# Reading the W50 site: which binder changes help?

What stands out on this target? Its tryptophan, W50: a broad, flat, mostly greasy side chain on a helix, with acidic D49 and D51 on either side. The target is the hAT-like transposase RNase-H fold domain-containing protein from Maleae, and the sequence shown may be one domain of it. Nearby lie greasy L53, L54 and V57, then T60, E61 and L64, while A40 and E41 lead into a loop running through S43, T44, D45 and I46.

Every structure and outcome here is computed by a model, not measured; whether any design really binds is unknown.

Target: MKNLRLSVFRHGFNSSECRKTAENALSRIRMLKQEKALKAETSTDIARDWDELLIRVKTTEHLLDLYVLFESFCKSVLDNLSIMEEQKKFPAEVKEAITSLIFAAPTCTKDVPELMTLRKIFEKKYGEKFVSEETNLQSPDCAVNLAMVMKLRYYYEEAAKIENRKLKANV

The binder is an 85-residue minibinder. In the starting design, F24, K53, M56, V75 and M79 all meet target W50, and F72 fills the greasy patch around V57.

Starting design: PSAEEQAQNFFGDDEEGHELFDEFADLYHDLEEAEEELEEGDKAKEAEIASLKAQMLDIVKELVKDHGYNKFEAVKNMMRIAPQV

Predicted complex (target, then binder):
């Protein structure tokens, strides 16, 4: 009865895989947060000027704040797996967490690949069209955490600026 | 918390640390004003801005070297609090 009770409702949702993936993501995020904080503390890099120091501090601060948000979202998913198993509808209790993780996943593939795995699990459960609409920042129904979006863009735009400088230097 | 509470939380009973932060905050506001006044080709204003930034960096170095503060945390906290004072 236990397996049959949820079989039809669970066709698109493997809650065991979701649990393992969210636990692995949380573990990696905590490790990365500790690693980045330690690197900021112990950097032997002597800032040449104030502007360089300030940019590095702001970039690191936004990344650490982003990881705190990711931890919160992963924990929210873990705390609500039972609700997700038991109902077809997108649970209001985890809507912000799920949409925010899905939004961030493509940007973070290199650092936290588990987020793309979570995104695929959620897309299978709720449908790709629904997920696309819920994570569209232009949509009035978007539940994505805007503070997360700001920190995500700040950090990863800085990486893009560094890459653009490398391309110009190769002229 | 208020700016005073935030400074107390970070610097605690370190009287010299508080004095260094007060100096940093003055430099921060002078820097903001100088940057607003900067016009293209104003070499004197450019030199003033560079001097203010160098002094702010020196305060951070002193906090780290002489008072044992973490470089990242010192900059983060002072940049958060200074605009409020």
């Amino acid at each position: 009865m236990k397996n049959l009770r949820l079989s039809v409702f669970r066709h698109g949702f493997n809650s065991s895989e979701c649990r393992k993936t969210a636990e692995n993501a949380l573990s990696r995020i905590r490790m990365l947060k500790q690693e980045k904080a330690l690197k900021a503390e112990t950097s032997t890099d002597i800032a040449r000027d104030w502007d360089e120091l300030l940019i590095r501090v702001k970039t690191t601060e936004h990344l650490l704040d982003l990881y705190v948000l990711f931890e919160s979202f992963c924990k929210s998913v873990l705390d609500n797996l039972s609700i997700m198993e038991e109902q077809k509808k997108f649970p209001a209790e985890v809507k912000e967490a799920i949409t925010s993780l899905i939004f961030a996943a493509p940007t973070c593939t290199k650092d936290v690949p588990e987020l793309m795995t979570l995104r695929k699990i959620f897309e299978k459960k709720y449908g790709e069209k629904f997920v696309s609409e819920e994570t569209n920042l232009q949509s009035p129904d978007c539940a994505v955490n805007l503070a997360m979006v700001m920190k995500l863009r700040y950090y990863y735009e800085e990486a893009a600026k560094i890459e653009n400088r490398k391309l110009k230097a190769n002229v | 918390p208020s700016a005073e509470e935030q400074a107390q939380n970070f610097f605690g009973d370190d009287e010299e640390g508080h004095e260094l932060f007060d100096e940093f905050a003055d430099l921060y506001h002078d820097l903001e004003e100088a940057e607003e006044e900067l016009e293209e080709g104003d070499k004197a204003k450019e030199a003033e801005i560079a001097s203010l930034k160098a002094q702010m960096l020196d305060i951070v170095k002193e906090l780290v070297k002489d008072h044992g503060y973490n470089k990242f945390e010192a900059v983060k906290n002072m940049m958060r609090i200074a605009p409020q004072v």

Each candidate below is compared with the current lead, which at first is the starting design.

## F24->K/K53->R

F24 sits on the binder's helix 2 and K53 on helix 3. What's F24->K/K53->R likely to do to binding?

Result: Likely diminish it, by a wide margin, so the current lead stays. In the lead, F24 lies against target W50, while K53 touches W50 and D51 and forms a salt bridge with D51. With both changed, the model finds no placement it trusts for either residue. Swapping aromatic F24 for a charged lysine probably costs greasy contact, though the pair can't be separated.

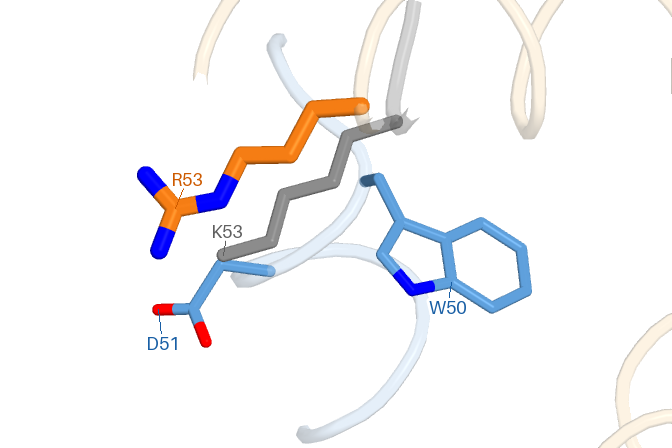
Binder change K53->R beside target W50 and D51, with the old side chain gray, the new one orange and the target's residues blue. Only one of the repeated predictions is pictured each time, with dashes for its possible hydrogen bonds; some don't hold up in repeat predictions, and the text doesn't count them.

## F24->Y/V75->L

V75 is on helix 4. Classify the predicted effect of F24->Y/V75->L as affinity-enhancing, affinity-reducing or neutral toward the target.

Result: Affinity-reducing, by prediction; the current lead stays. Y24 still rests on target W50, and L75 keeps V75's contacts with W50, L53 and V57. K71 gains a salt bridge with target D45, and the backbones of K71 and F72 each gain a hydrogen bond to E41. However, N70 leaves E41 and M79 leaves W50. The contacts don't clearly explain the loss.

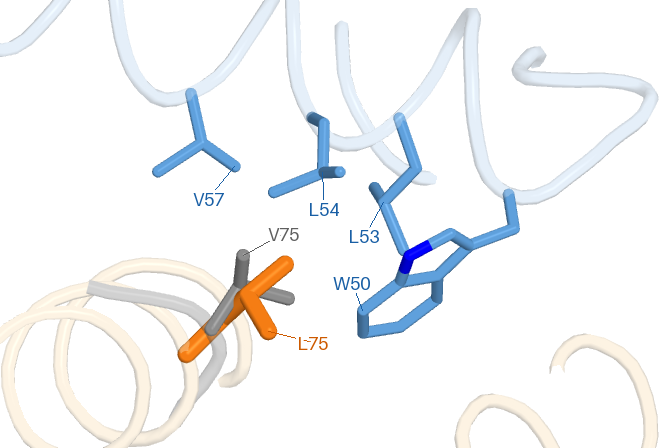
Binder change V75->L beside target W50, L53, L54 and V57.

## F24->Y/F72->G

F72 is on helix 4. In which direction does F24->Y/F72->G push predicted binding?

Result: Downward, and far; the current lead is kept. F72 covers target A40, V57, T60, E61 and L64, whereas G72 only grazes V57. Glycine has no side chain to fill that patch, which is probably much of the trouble. Y24 stays on W50, but M79 leaves it. New contacts from V60 to L53 and K61 to I46, plus a hydrogen bond from N70's side chain to the backbone of A40, do not make up for it.

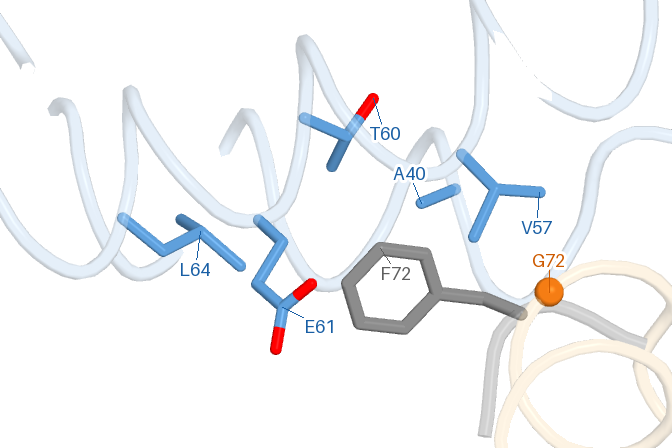
Binder change F72->G beside target A40, V57, T60, E61 and L64.

## F24->M/M56->K/F72->Y

M56 sits on helix 3. What's F24->M/M56->K/F72->Y likely to do to binding?

Result: Likely diminish it, so the current lead stands. M24 and K56 both still touch target W50, as F24 and M56 do. Y72 gains a hydrogen bond to E61 but no longer reaches L64. Elsewhere, V75 and M79 come off W50, and M79 turns to target K58. Thinner greasy cover on the tryptophan may outweigh the new polar bond.

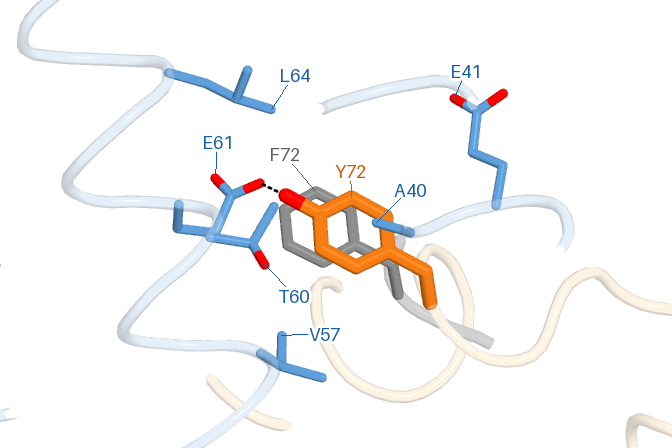
Binder change F72->Y beside target A40, E41, V57, T60, E61 and L64.

## K53->R/F72->M/K76->E

K76 is on helix 4. Classify the predicted effect of K53->R/F72->M/K76->E as affinity-enhancing, affinity-reducing or neutral.

Result: Strongly affinity-reducing, by prediction; the current lead holds. The lead has K53 paired with target D51, F72 in the greasy patch and K76 against E61. None of the three replacements gets a reliable placement. E76 would bring a negative charge toward negative E61, a likely handicap, but the three effects are tangled together.

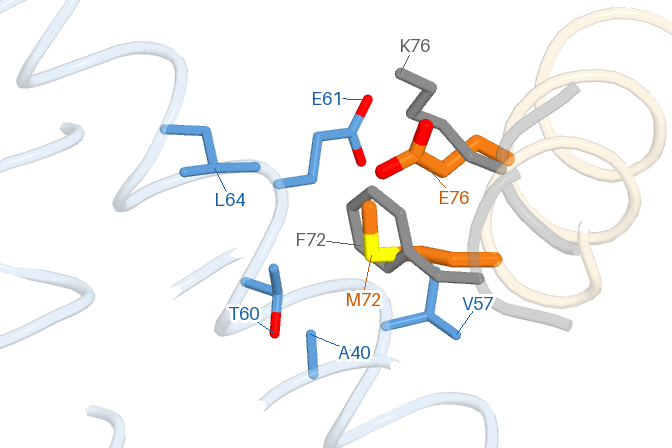
Binder changes F72->M and K76->E beside target A40, V57, T60, E61 and L64.

## F72->Y/V75->Q

Both residues are on helix 4. In which direction does F72->Y/V75->Q push predicted binding?

Result: Downward, by a large step; the current lead remains. F72 and V75 together cover target A40, W50, L53, V57, T60, E61 and L64, but the model is unsure where Y72 and Q75 go. Polar glutamine is probably a poor match for the greasy surface V75 meets.

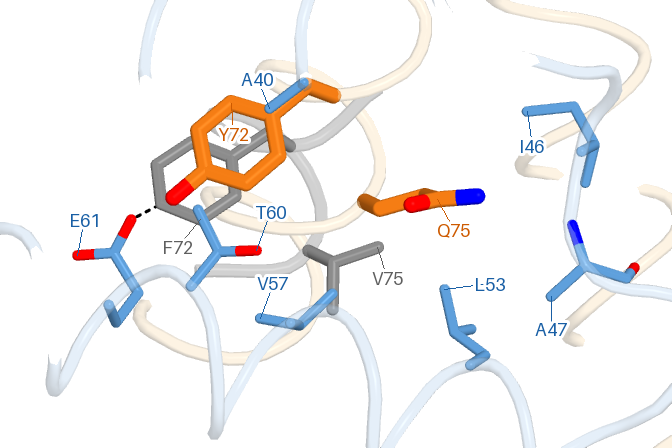
Binder changes F72->Y and V75->Q beside target A40, I46, A47, L53, V57, T60 and E61.

## F24->T/F72->Y

What's F24->T/F72->Y likely to do to binding?

Result: Likely diminish it greatly, leaving the current lead in place. T24 loses F24's hold on target W50, plausibly because threonine is too small to replace the aromatic ring. Y72 keeps A40, V57 and T60 but not E61 or L64. V75 also leaves W50 and M79 moves to K58, while M78 picks up W50 and V60 picks up L53.

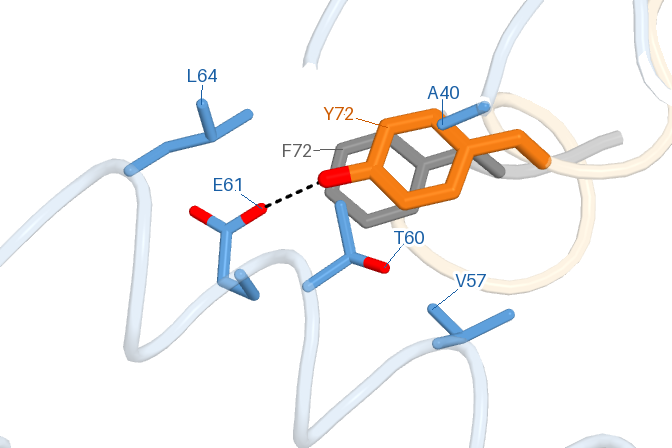
Binder change F72->Y beside target A40, V57, T60, E61 and L64.

## K53->H/M56->Q

Classify the predicted effect of K53->H/M56->Q, both on helix 3, as affinity-enhancing, affinity-reducing or neutral.

Result: Affinity-reducing, by prediction and by a wide margin; the current lead stays. K53 and M56 both touch target W50, and K53 also pairs with D51. Neither H53 nor Q56 is placed with confidence. Histidine carries positive charge less dependably than lysine, which may weaken the match to D51.

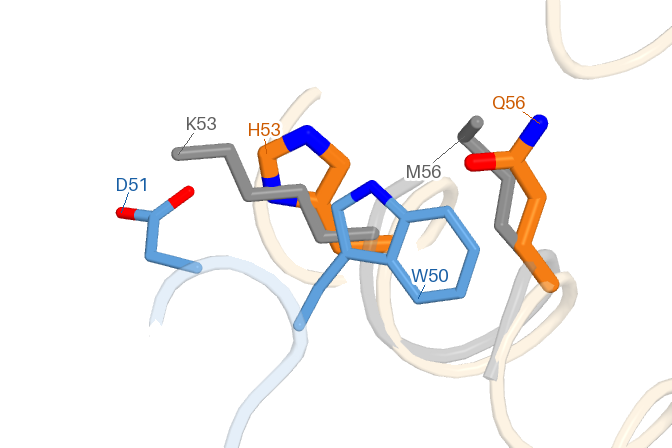
Binder changes K53->H and M56->Q beside target W50 and D51.

## K43->E/K71->P/R80->K

K43 is on helix 3; K71 and R80 are on helix 4. In which direction does K43->E/K71->P/R80->K push predicted binding?

Result: Upward, and this candidate becomes the current lead. Positions 43 and 80 have no steady contact with the target before or after. K71 touches target L53 but sits near R56, a like charge; P71 touches T44 and I46 instead. K61 and V64 also reach I46, and N70's side chain bonds to the backbone of A40. Removing the clash of charges may help, though no single change can claim the gain.

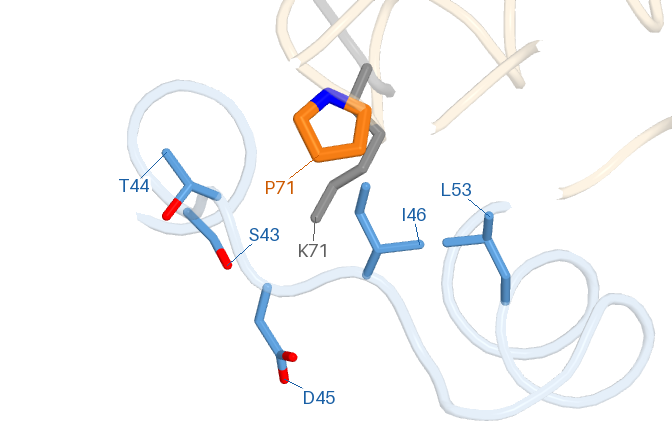
Binder change K71->P beside target S43, T44, D45, I46 and L53.

## F72->Y/E73->M

Both residues are on helix 4. What's F72->Y/E73->M likely to do to binding?

Result: Likely enhance it, and the candidate becomes the current lead. In the previous lead, F72 touches target A40, V57 and T60, and E73 sits close to like-charged E41. Y72 keeps those contacts, adds E41 and E61, and forms a hydrogen bond to E61. M73 rests on E41, and K76 gains a salt bridge with E61. Relief from the repulsion at E41 and the added polar bond are both plausible reasons, not separable here.

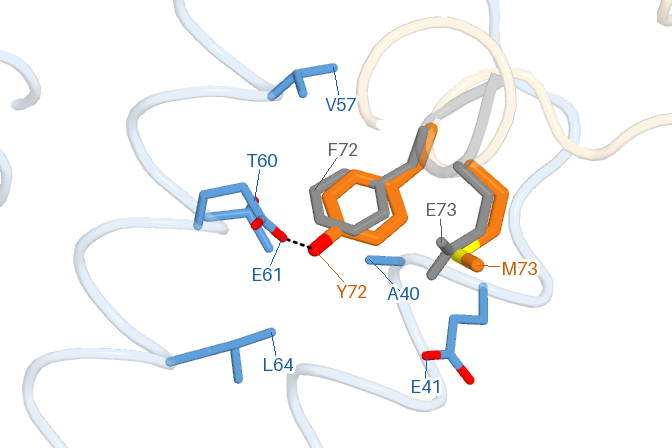
Binder changes F72->Y and E73->M beside target A40, E41, V57, T60, E61 and L64.

## F24->I/V64->I/Y72->F

V64 is on helix 3. Classify the predicted effect of F24->I/V64->I/Y72->F as affinity-enhancing, affinity-reducing or neutral.

Result: Strongly affinity-reducing, by prediction; the current lead is unchanged. I24 still meets target W50 and I64 still meets I46. F72 keeps Y72's packing but, lacking the hydroxyl, loses the hydrogen bond to E61. N70 loses its bonds to the backbones of A40 and S43, and M78 replaces M79 on W50. The lost polar bonds may account for part of the drop.

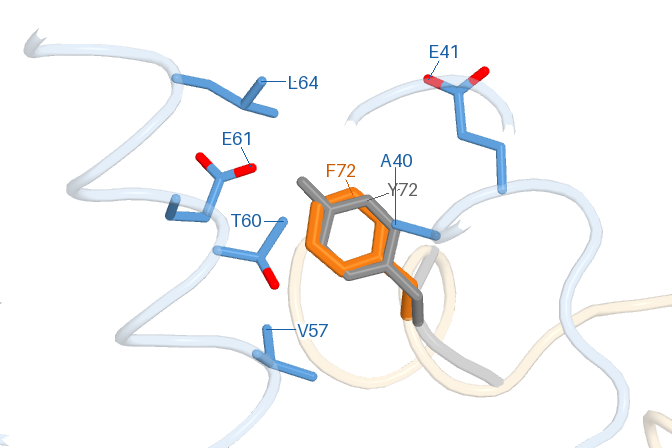
Binder change Y72->F beside target A40, E41, V57, T60, E61 and L64.

## F24->T/M79->S

M79 is on helix 4. In which direction does F24->T/M79->S push predicted binding?

Result: Downward, steeply; the current lead stays. F24 and M79 both press on target W50, and M79 also reaches L54. Neither T24 nor S79 keeps a steady contact, and N70 loses its bond to the backbone of A40. Two small, polar side chains probably leave the tryptophan underfilled.

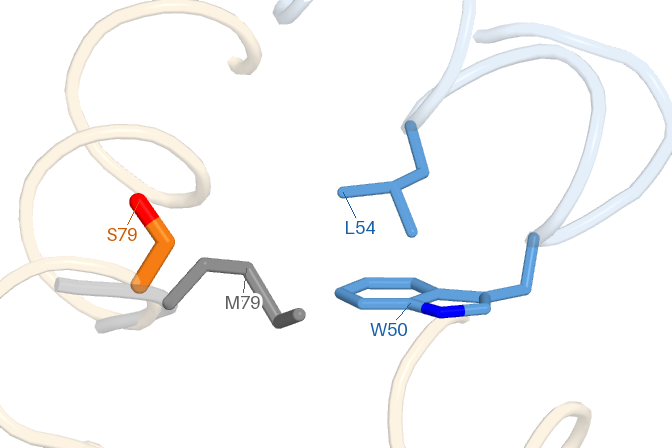
Binder change M79->S beside target W50 and L54.

## D26->G/E43->K/M56->K

D26 is on helix 2. What's D26->G/E43->K/M56->K likely to do to binding?

Result: Likely nothing much, so the current lead is retained. Positions 26 and 43 have no steady contact with the target in either version. K56 still touches target W50, as M56 does, perhaps because lysine's long carbon chain can stand in for methionine.

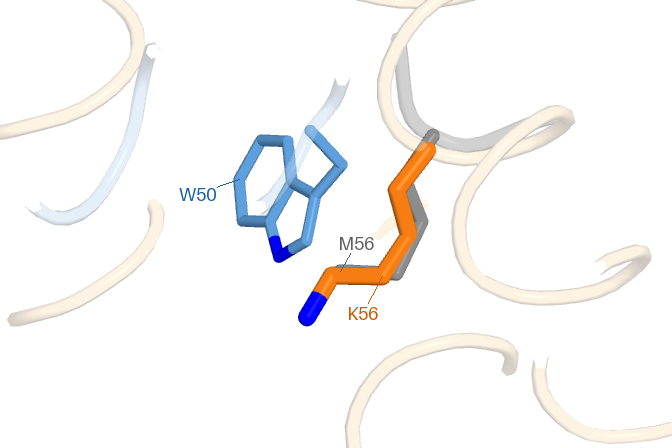
Binder change M56->K beside target W50.

## E36->A/M56->K

E36 is on helix 2. Classify the predicted effect of E36->A/M56->K as affinity-enhancing, affinity-reducing or neutral.

Result: Neutral, by prediction; the current lead is retained. Position 36 has no steady contact with the target before or after, and K56 again keeps M56's contact with W50. With the contacts preserved, little change is unsurprising.

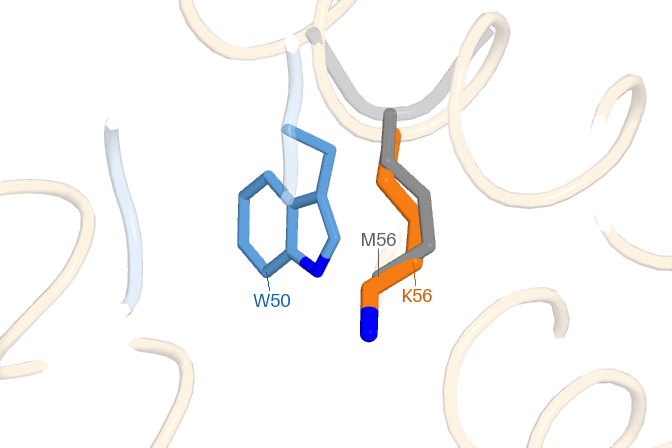
Binder change M56->K beside target W50.

## K53->L/P71->Y/K76->L

In which direction does K53->L/P71->Y/K76->L push predicted binding?

Result: Downward, by a wide margin; the current lead stays. L53 still touches target W50 but gives up D51 and its salt bridge. L76 still touches E61 without the salt bridge K76 makes. Y71 trades T44 and I46 for S43 and L53, while Y72 loses E41 and its hydrogen bond to E61. Losing two positive charges beside acidic residues is a likely cause.

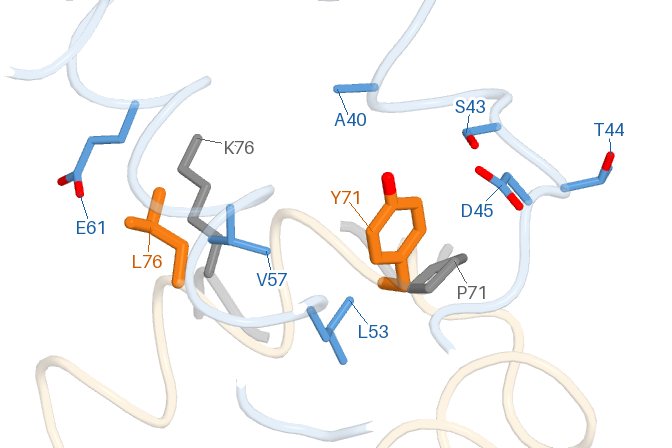
Binder changes P71->Y and K76->L beside target A40, S43, T44, D45, L53, V57 and E61.

## K61->I/V75->A/M79->F

K61 is on helix 3. What's K61->I/V75->A/M79->F likely to do to binding?

Result: Likely diminish it sharply; the current lead stays. The whole binder shifts in its modelled pose. I61 keeps target I46, and F79 adds L53 to W50 and L54, but A75 retains only L53. F24 leaves W50, and K53 loses D51. L57 gains L53, P71 gains E41 and N70 bonds to the backbone of K39. Small alanine and bulky phenylalanine may upset the fit.

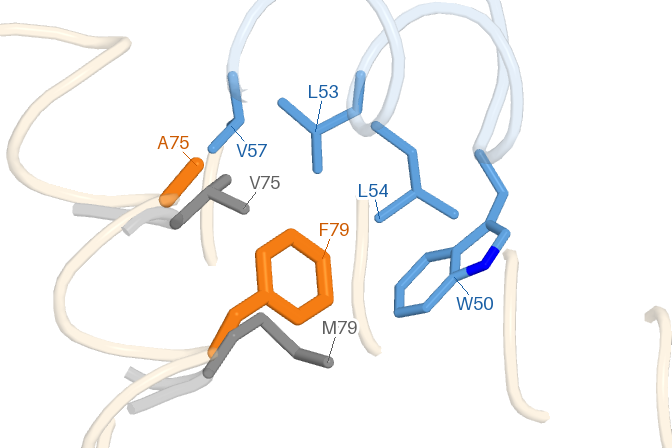
Binder changes M79->F and V75->A beside target W50, L53, L54 and V57, with the old binder laid onto the new pose.

## Which design finishes in front?

The overall best is the starting design carrying K43->E, K71->P, R80->K, F72->Y and E73->M. It is predicted to bind far better than the start, with a confidently modelled interface.

Final design: PSAEEQAQNFFGDDEEGHELFDEFADLYHDLEEAEEELEEGDEAKEAEIASLKAQMLDIVKELVKDHGYNPYMAVKNMMKIAPQV

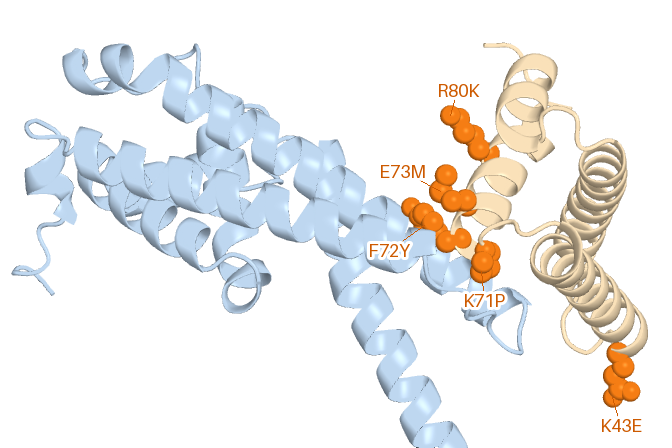
The whole final complex, target pale blue and binder pale orange, with the side chains that differ from the start as orange spheres.

## What does this target want from a binder?

Around target W50, the predictions favor keeping F24, V75 and M79. Every candidate that replaces one of them is predicted to be worse, even when the new side chain still touches the tryptophan. None was changed alone, so the individual costs remain uncertain. M56 looks more forgiving: lysine is predicted neutral twice, although it also appears in one losing mixture, as does glutamine.

Beside D51, the predictions favor lysine at 53. Arginine, histidine and leucine all appear in large predicted losses, so positive charge alone may not be enough. Near E61, K76 also seems worth keeping: glutamate and leucine both come in losing mixtures.

Position 72 favors a large aromatic. Glycine and methionine appear in large losses. Tyrosine is in the best design, yet it also loses in three other mixtures, so its benefit depends on its company or is not its own. At 73, methionine avoids the like charge at E41; at 71, proline avoids the one at R56. Both arrive in winning groups, so the credit is shared.

Near I46, K61 and V64 are best left alone for now, since isoleucine at either comes only in losing groups. Positions 26, 36 and 43 touch nothing steadily and seem tolerant. What to avoid, on these predictions, is shrinking the greasy contacts, stripping positive charge from beside D51 and E61, or placing like charges together.